The target was the putative HTH-type transcriptional regulator AnsR from Brochothrix.

Target sequence: MEILKSLRQTTKLRQVDIANALGIARTTYAMYETGQRTPDKDMLMKLASFFEVSVDYLIGYESTPIEMSHLAENDLLDWYRLLPEADPADLQKLKKIWDIIKED

Starting nanobody, numbered sequentially along the chain: QVQLQESGGGLVQAGGSLRLSCAASGTISSISNSGWYRQAPGKERELVAGIFNGIGTGYADSVKGRFTISRDNAKNTVYLQMNSLKPEDTAVYYCAVGATSSGHPGGLFWYWGQGTQVTVSS

Predicted complex (target, then binder):
């Protein structure tokens, strides 16, 4: 799965670092990256959790969810994707402002 | 943007203990993956201990039973308790944290601390 190599390179982790985290041999993990071995269902779930992506993304079944297409069409998707990384205190302030705006 | 502040390093005699702390601040409010790495002079950086999302806690064989990683989510702080220290534990210790929970394409961003020196004298 070439997507695993791309995800790992983003983290700047070595193959051995990920293999140690998963409790497997480095060579087994390397075979996942090259496609010589296919991760089973449990291993796919661990990889998705580790890299914080969906299993759908790992297996190449990825599409923009219909509920988010409106955000993309209005150039808001990048803004929306920043929110999970924001300070909870700032998110609470934003929610208060939002609640005010939505009141009639 | 995440900022990491490491503390707790220093000089200690063999058999002693140290507690490293890594406080995360900035635009991320929670950490999911976190770990401690070390680099001794003339050696490559190695994983010492980590808390890994969906997997659990892992340790390098050389530190098992002596080091304990923990995390305080309320303080966004990662700790490494180092007991029974040996001269071979002498290294610069780096904190690393993962910073995203949404699972979007592009995935996990890792932030690295500046490092804190740990020196274990015989």
């Amino acid at each position: 799965m070439e997507i695993l190599k791309s995800l790992r390179q983003t983290t700047k982790l070595r193959q051995v670092d990920i293999a140690n985290a998963l409790g497997i041999a480095r060579t087994t993990y390397a075979m996942y990256e090259t496609g010589q071995r296919t991760p089973d269902k449990d291993m796919l779930m661990k990889l998705a959790s580790f890299f914080e992506v969906s299993v759908d993304y790992l297996i190449g079944y990825e599409s923009t969810p219909i509920e988010m297409s409106h955000l993309a069409e209005n150039d808001l998707l990048d803004w929306y994707r920043l929110l999970p990384e924001a300070d909870p205190a700032d998110l609470q302030k934003l929610k208060k402002i939002w609640d005010i705006i939505k009141e009639d | 943007q995440v900022q990491l502040q490491e503390s707790g390093g220093g000089l200690v005699q063999a058999g002693g203990s140290l507690r490293l702390s890594c406080a995360a601040s900035g635009t991320i409010s929670s950490i999911s993956n976190s770990g401690w790495y070390r680099q001794a002079p003339g050696k490559e950086r190695e994983l010492v201990a980590g808390i890994f999302n969906g997997i659990g806690t892992g340790y390098a064989d050389s530190v098992k039973g002596r080091f304990t990683i923990s995390r305080d989510n309320a303080k966004n702080t990662v700790y490494l308790q180092m007991n029974s220290l040996k001269p071979e534990d002498t290294a610069v210790y780096y904190c690393a944290v993962g910073a995203t929970s949404s699972g979007h394409p592009g995935g996990l961003f890792w932030y690295w601390g500046q490092g804190t020196q740990v020196t274990v004298s015989s």

All structures and binding outcomes described here were computed, not measured.

## Candidate 1: positions 33 and 101

The first candidate paired p.Asn33Arg in the binder's CDR1 with p.Ser101Asp in CDR3. Asn33 had hydrogen-bonded to the backbone of target Phe50, while Ser101 had no stable partner. Predicted affinity fell, and the starting design remained the current lead. The complex could not be placed reliably, but long arginine may have been a poor substitute for a short backbone contact.

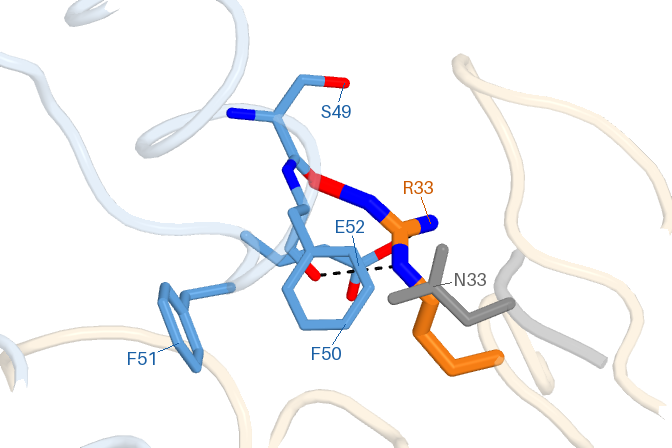
Replacement p.Asn33Arg near target Phe50 and Glu52, with the old side chain gray, the new one orange and target residues blue. Each close-up shows one of several predicted models, with close polar atoms joined by dashes; only those that persist from model to model count as bonds in the text.

## Candidate 2: positions 29 and 99

Next came p.Ser29Leu in CDR1, where serine had grazed target Glu85, and p.Ala99Tyr, where alanine had made no lasting contact. This candidate ranked lower and was dropped. Its binding arrangement was too uncertain to reveal why.

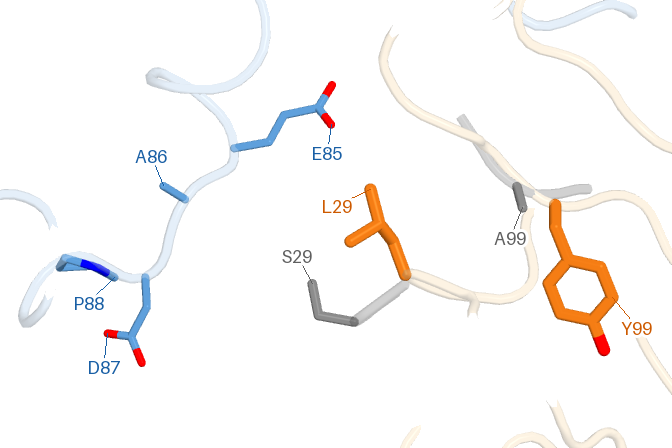
Replacements p.Ser29Leu and p.Ala99Tyr with target Glu85 through Pro88.

## Candidate 3: positions 58 and 100

Two arginines entered through p.Gly58Arg in CDR2 and p.Thr100Arg in CDR3. Gly58 had lacked a regular partner, and Thr100 had only brushed target Glu52 and Glu85. Predicted affinity rose, making this the current lead.

The binder shifted position. Arg58 hydrogen-bonded to the backbone of target Asn20 and lay against Ala21. Arg100 formed salt bridges with both glutamates and a hydrogen bond to the Glu52 backbone. Long, positive side chains plausibly supplied reach and complementary charge, though their separate contributions were unknown.

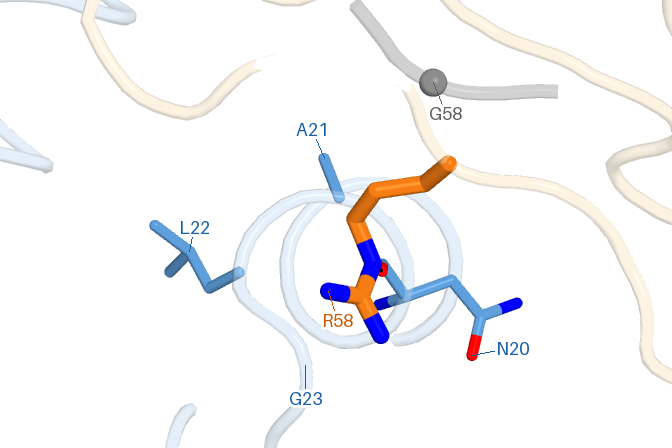
Replacement p.Gly58Arg beside target Asn20 and Ala21.

## Candidate 4: positions 33 and 54

Here p.Asn33Ser accompanied p.Gly54Gln in CDR2. Asn33 had rested against target Phe50 and bonded to its backbone; Gly54 had skimmed target Lys46 and Ser49. The pair was expected to hurt and was not kept.

Ser33, perhaps too short, held no contact, and Gln54 only grazed target Ser49. The binder also lost links from Glu44 to target Arg14, Asn53 to target Ser49 and Ile55 to target Ala21, suggesting a wider loosening.

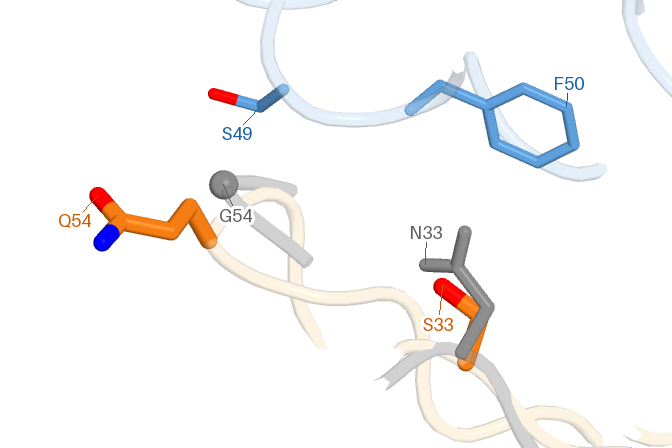
Replacements p.Gly54Gln and p.Asn33Ser near target Ser49 and Phe50.

## Candidate 5: positions 32 and 33

Replacements p.Ser32Asp and p.Asn33Trp altered CDR1 neighbors that had hydrogen-bonded to target Glu52 and the Phe50 backbone, respectively. Predicted affinity was far lower, so the current lead stood. No dependable complex emerged. Aspartate may have repelled the glutamate, and tryptophan may have crowded the site.

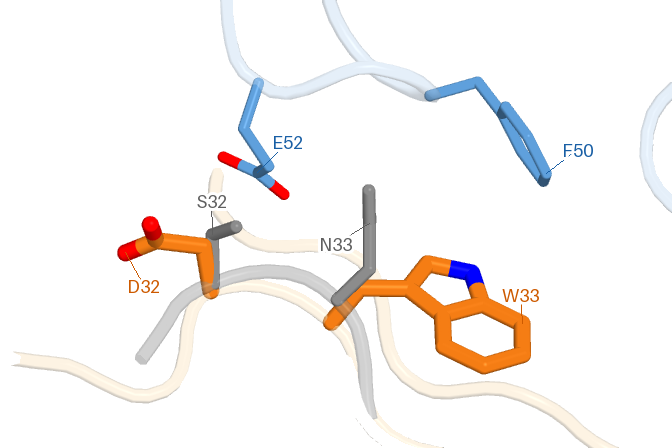
Replacements p.Asn33Trp and p.Ser32Asp near target Phe50 and Glu52.

## Candidate 6: positions 29 and 104

In the current lead, neither residue changed by p.Ser29Phe and p.His104Arg touched the target consistently. The candidate ranked higher, and both replacements were carried forward.

Phe29 only brushed target Glu85 and Arg104 found no stable partner, although binder Ser32 now lay against target Glu52. These modest changes left the gain largely unexplained.

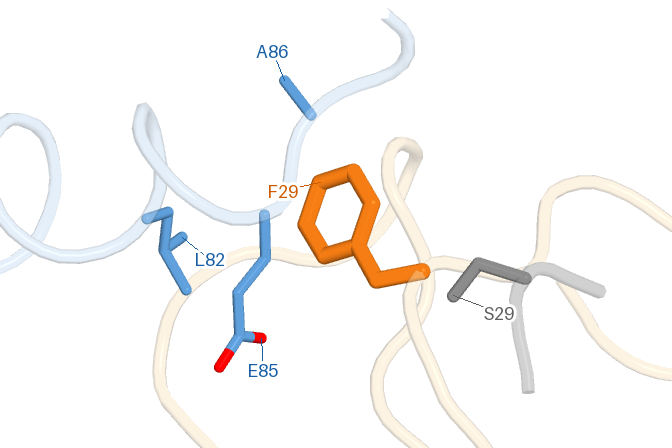
Replacement p.Ser29Phe near target Leu82, Glu85 and Ala86.

## Candidate 7: positions 101 and 110

Within CDR3, p.Ser101Gly changed a residue without regular contacts, and p.Trp110Phe shrank a ring that had covered target Thr11, Leu13 and Phe50. Predicted affinity fell, and the pair was set aside.

Gly101 stayed unengaged. Phe110 kept target Thr11 and Leu13 but missed Phe50, and binder Ser32 lost its packing against target Glu52. Reduced coverage may have mattered in this combination.

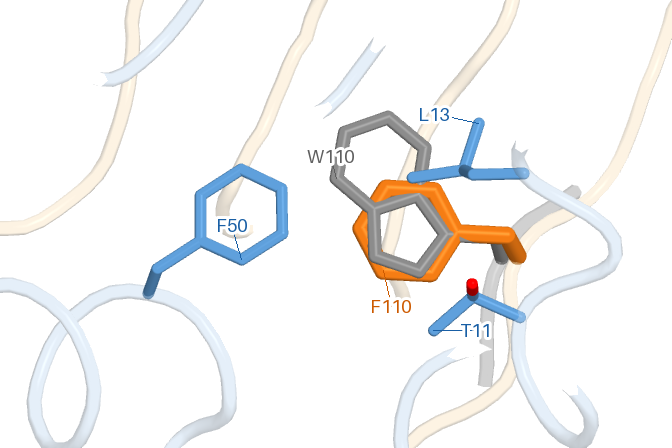
Replacement p.Trp110Phe beside target Thr11, Leu13 and Phe50.

## Candidate 8: positions 108 and 110

This candidate combined p.Leu108Ile with p.Trp110Phe. Leu108 had nestled against target Phe51 and Glu52, and Trp110 against target Thr11, Leu13 and Phe50. It ranked below the current lead.

Phe110 retained all of tryptophan's partners, but Ile108 lost target Phe51, and binder Ser32 again lost its packing. Isoleucine branches closer to the backbone than leucine, which may have limited its reach.

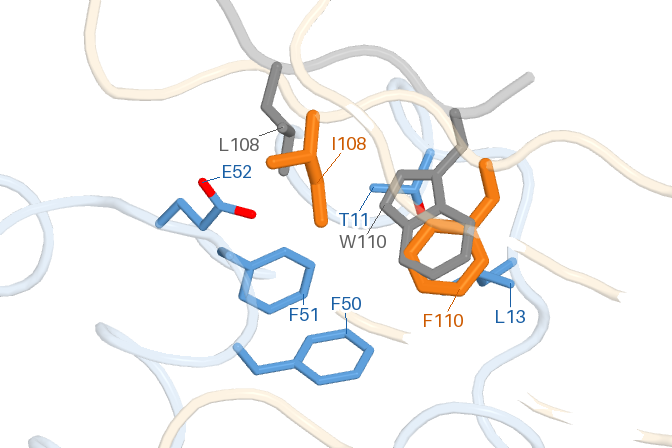
Replacements p.Leu108Ile and p.Trp110Phe among target Thr11, Leu13 and Phe50 through Glu52.

## Candidate 9: positions 109 and 110

Now p.Trp110Phe came with p.Phe109Val. Phe109 had leaned on target Thr10, next to tryptophan's patch of Thr11, Leu13 and Phe50. The combination was expected to help and became the current lead.

Val109 barely reached target Thr10 and Thr11, while Phe110 kept the patch and added a backbone-to-backbone hydrogen bond with Thr11. Binder Arg104 gained packing and a salt bridge with target Glu85, and binder Pro105 met target Tyr57, although binder Ser32 and Leu108 stopped packing against target Glu52. Since Phe110 had ranked lower with other partners, a smaller neighbor may have let CDR3 settle differently.

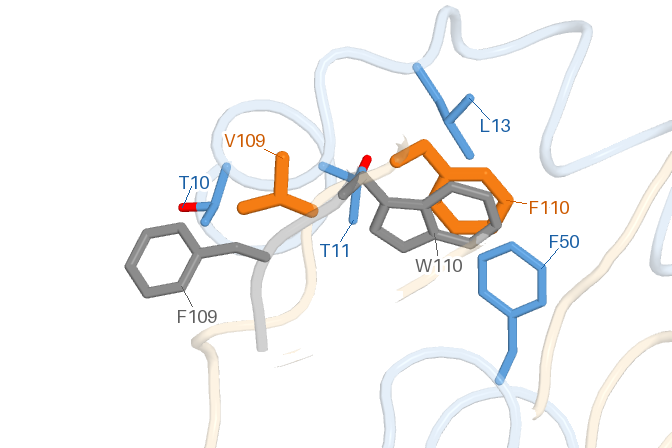
Replacements p.Trp110Phe and p.Phe109Val near target Thr10, Thr11, Leu13 and Phe50.

## Candidate 10: positions 101 and 108

Replacements p.Ser101Gly and p.Leu108Ile were tried together. Ser101 still had no steady partner, whereas Leu108 touched target Thr11 and Phe51 and shared a backbone hydrogen bond with Thr11. Predicted affinity was lower, and neither was adopted.

Gly101 remained free, and Ile108 lay only against target Glu52. Binder Arg104 and Pro105 lost their new contacts, consistent with isoleucine disturbing the loop's fit.

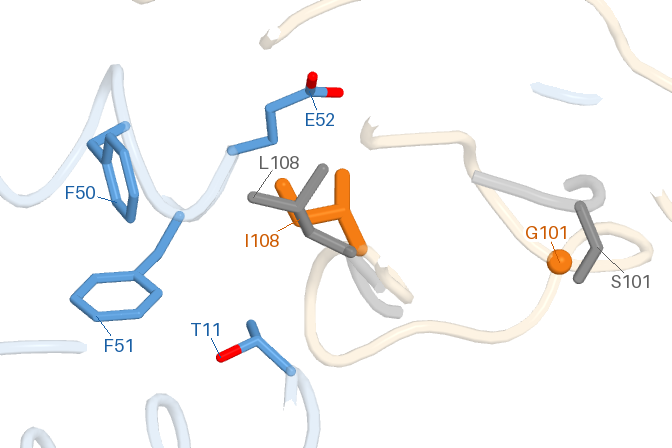
Replacements p.Leu108Ile and p.Ser101Gly with target Thr11 and Phe50 through Glu52.

## Candidate 11: positions 99 and 101

Both p.Ala99Leu and p.Ser101Gly changed CDR3 residues lacking persistent contacts. Predicted affinity fell sharply, leaving the current lead in place.

The binder moved, with Leu99 unengaged and Gly101 just brushing target Glu52. Binder Arg100 lost its salt bridge and packing with Glu52, and binder Arg104 its packing with target Glu85. As with tyrosine earlier, bulk at position 99 may have distorted the loop.

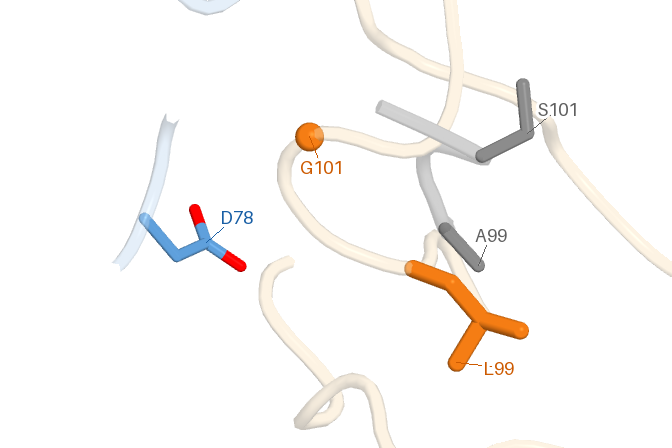
Replacements p.Ser101Gly and p.Ala99Leu with target Asp78, the old binder laid onto the new pose.

## Candidate 12: positions 98 and 101

Here p.Gly98Ser joined p.Ser101Gly, again at positions without stable contacts. This candidate ranked higher and took over as the current lead.

Ser98 grazed target Glu52, Gly101 stayed free, and binder Leu108 regained Glu52. However, the salt bridge from binder Arg104 and the backbone bond from binder Phe110 disappeared. The contacts did not clearly explain the gain, though moving a flexible glycine might have changed the loop's preferred shape.

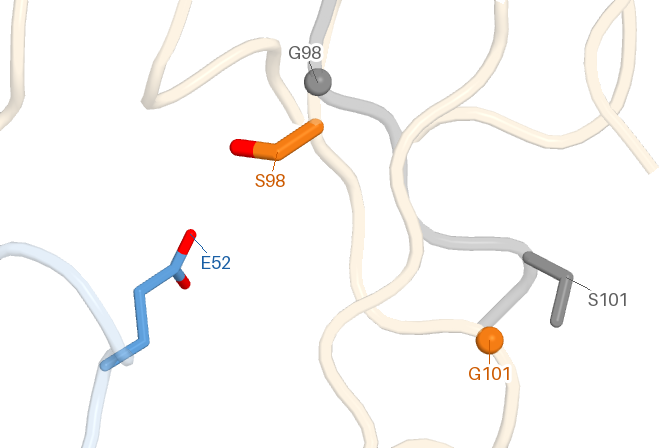
Replacements p.Gly98Ser and p.Ser101Gly near target Glu52.

## Candidate 13: positions 55 and 110

Replacements p.Ile55Phe and p.Phe110Ile exchanged side-chain types between CDR2 and CDR3. Ile55 had sat among target Ala21, Leu22, Lys46 and Phe50, and Phe110 against target Thr11, Leu13 and Phe50. The exchange was expected to hurt greatly and was discarded. No trustworthy arrangement was found, suggesting that these sites needed particular shapes as well as hydrophobicity.

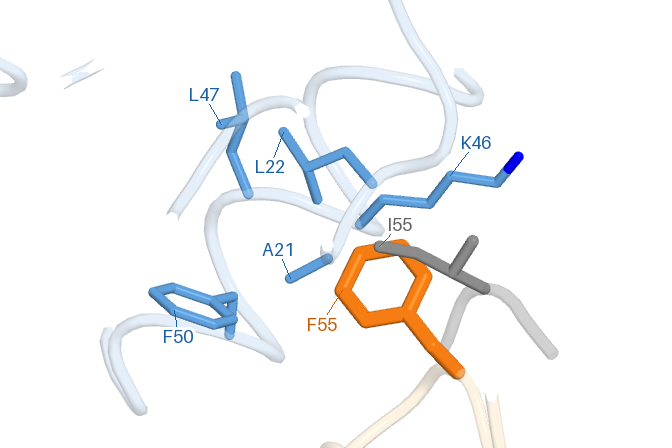
Replacement p.Ile55Phe among target Ala21, Leu22, Lys46 and Phe50.

## Candidate 14: positions 53 and 102

Next were p.Asn53Ser and p.Ser102Glu. Asn53 had touched target Ser49 and hydrogen-bonded to its backbone; Ser102 had skimmed target Glu85. Predicted affinity was lower than the current lead's.

Binder Ser53 and Gly54 both hydrogen-bonded to target Ser49, but the packing from position 53 was gone and Glu102 had no partner. That loss, or repulsion near target Glu85, may have outweighed the extra bonds.

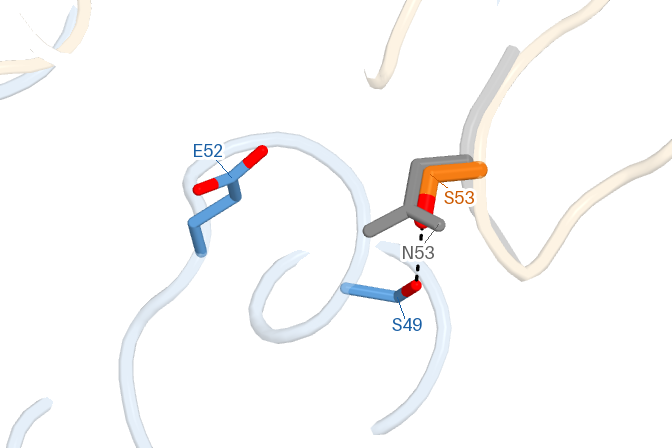
Replacement p.Asn53Ser near target Ser49 and Glu52.

## Candidate 15: positions 55 and 110

Hydroxyl groups arrived with p.Ile55Thr and p.Phe110Tyr. Ile55 had occupied the site around target Ala21, Leu22, Lys46 and Phe50, while Phe110 had covered target Thr11, Leu13 and Phe50. The candidate ranked far lower and was not retained.

Thr55 hydrogen-bonded to the target Ala21 backbone and kept Leu22 and Lys46; Tyr110 kept target Thr11 and Leu13. Both lost target Phe50. The new polar contacts, including one from binder Asn53 to target Glu52, apparently could not compensate for that hydrophobic packing.

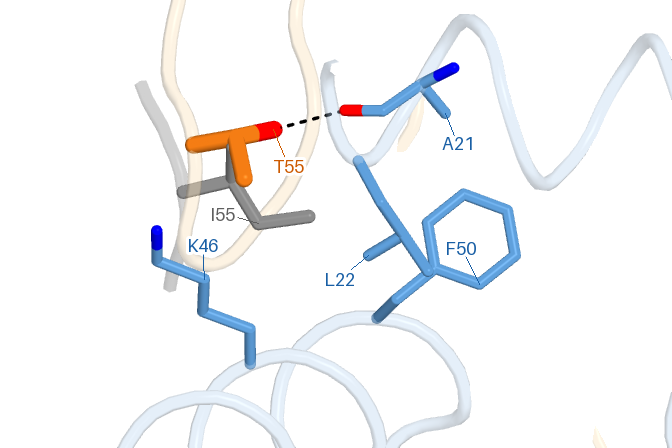
Replacement p.Ile55Thr among target Ala21, Leu22, Lys46 and Phe50.

## Candidate 16: positions 32 and 108

This candidate carried p.Ser32Tyr and p.Leu108Ile. Ser32 had touched and hydrogen-bonded to target Glu52, and Leu108 had rested on target Thr11, Phe51 and Glu52. Predicted affinity fell steeply, and the complex could not be modelled with confidence. Tyrosine was possibly too large, and isoleucine had already appeared in lower-ranked candidates.

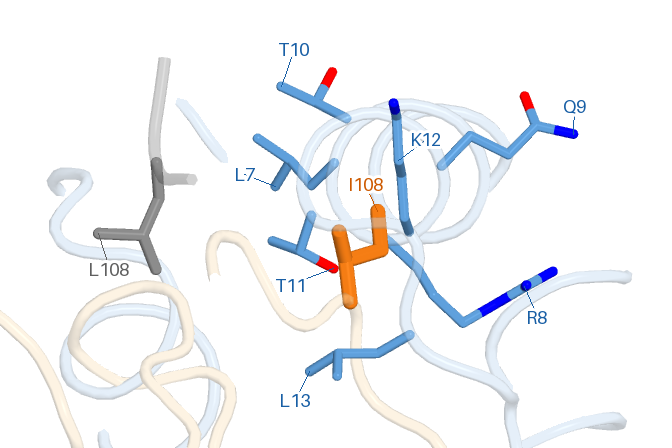
Replacement p.Leu108Ile near target Leu7 through Leu13, the variant laid onto the earlier design's pose.

## What the predictions favored

Candidate 12 was the best overall, ranking far above the start with a confidently modelled interface. It carried p.Ser29Phe, p.Gly58Arg, p.Gly98Ser, p.Thr100Arg, p.Ser101Gly, p.His104Arg, p.Phe109Val and p.Trp110Phe.

Final sequence: QVQLQESGGGLVQAGGSLRLSCAASGTIFSISNSGWYRQAPGKERELVAGIFNGIGTRYADSVKGRFTISRDNAKNTVYLQMNSLKPEDTAVYYCAVSARGSGRPGGLVFYWGQGTQVTVSS

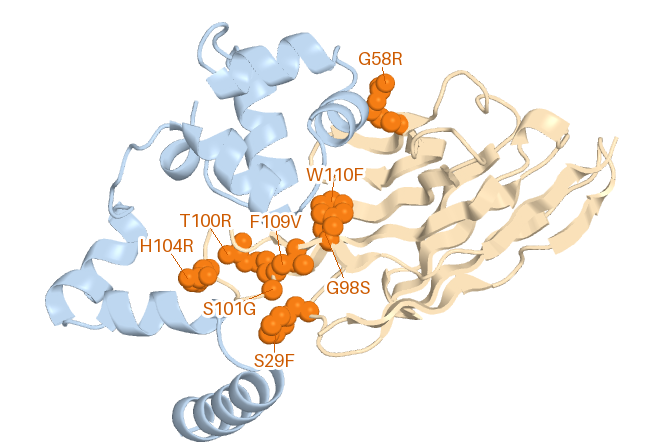
The final complex, with the target pale blue, the binder pale orange and side chains that differ from the start as orange spheres.

Because replacements came in pairs, individual preferences remained inferences. The predictions favored hydrophobic packing around target Phe50 and Phe51, supplied by binder Phe52, Ile55, Leu108 and Phe110, the last also covering target Thr11 and Leu13. Compact polar residues suited the neighboring sites: binder Ser32 for target Glu52, and binder Asn33 and Asn53 for the backbone of target Phe50 and Ser49.

Arginines at binder positions 58, 100 and 104 were favored near target Ala21, Glu52 and Glu85, although their salt bridges did not persist. In the unchanged framework, Glu44 and Arg45 paired with target Arg14 and Asp17.

The predictions argued against bulk at binder positions 32, 33 and 99, acidic residues near the target's glutamates, isoleucine at 108, and trading hydrophobic contact with target Phe50 for extra hydrogen bonds.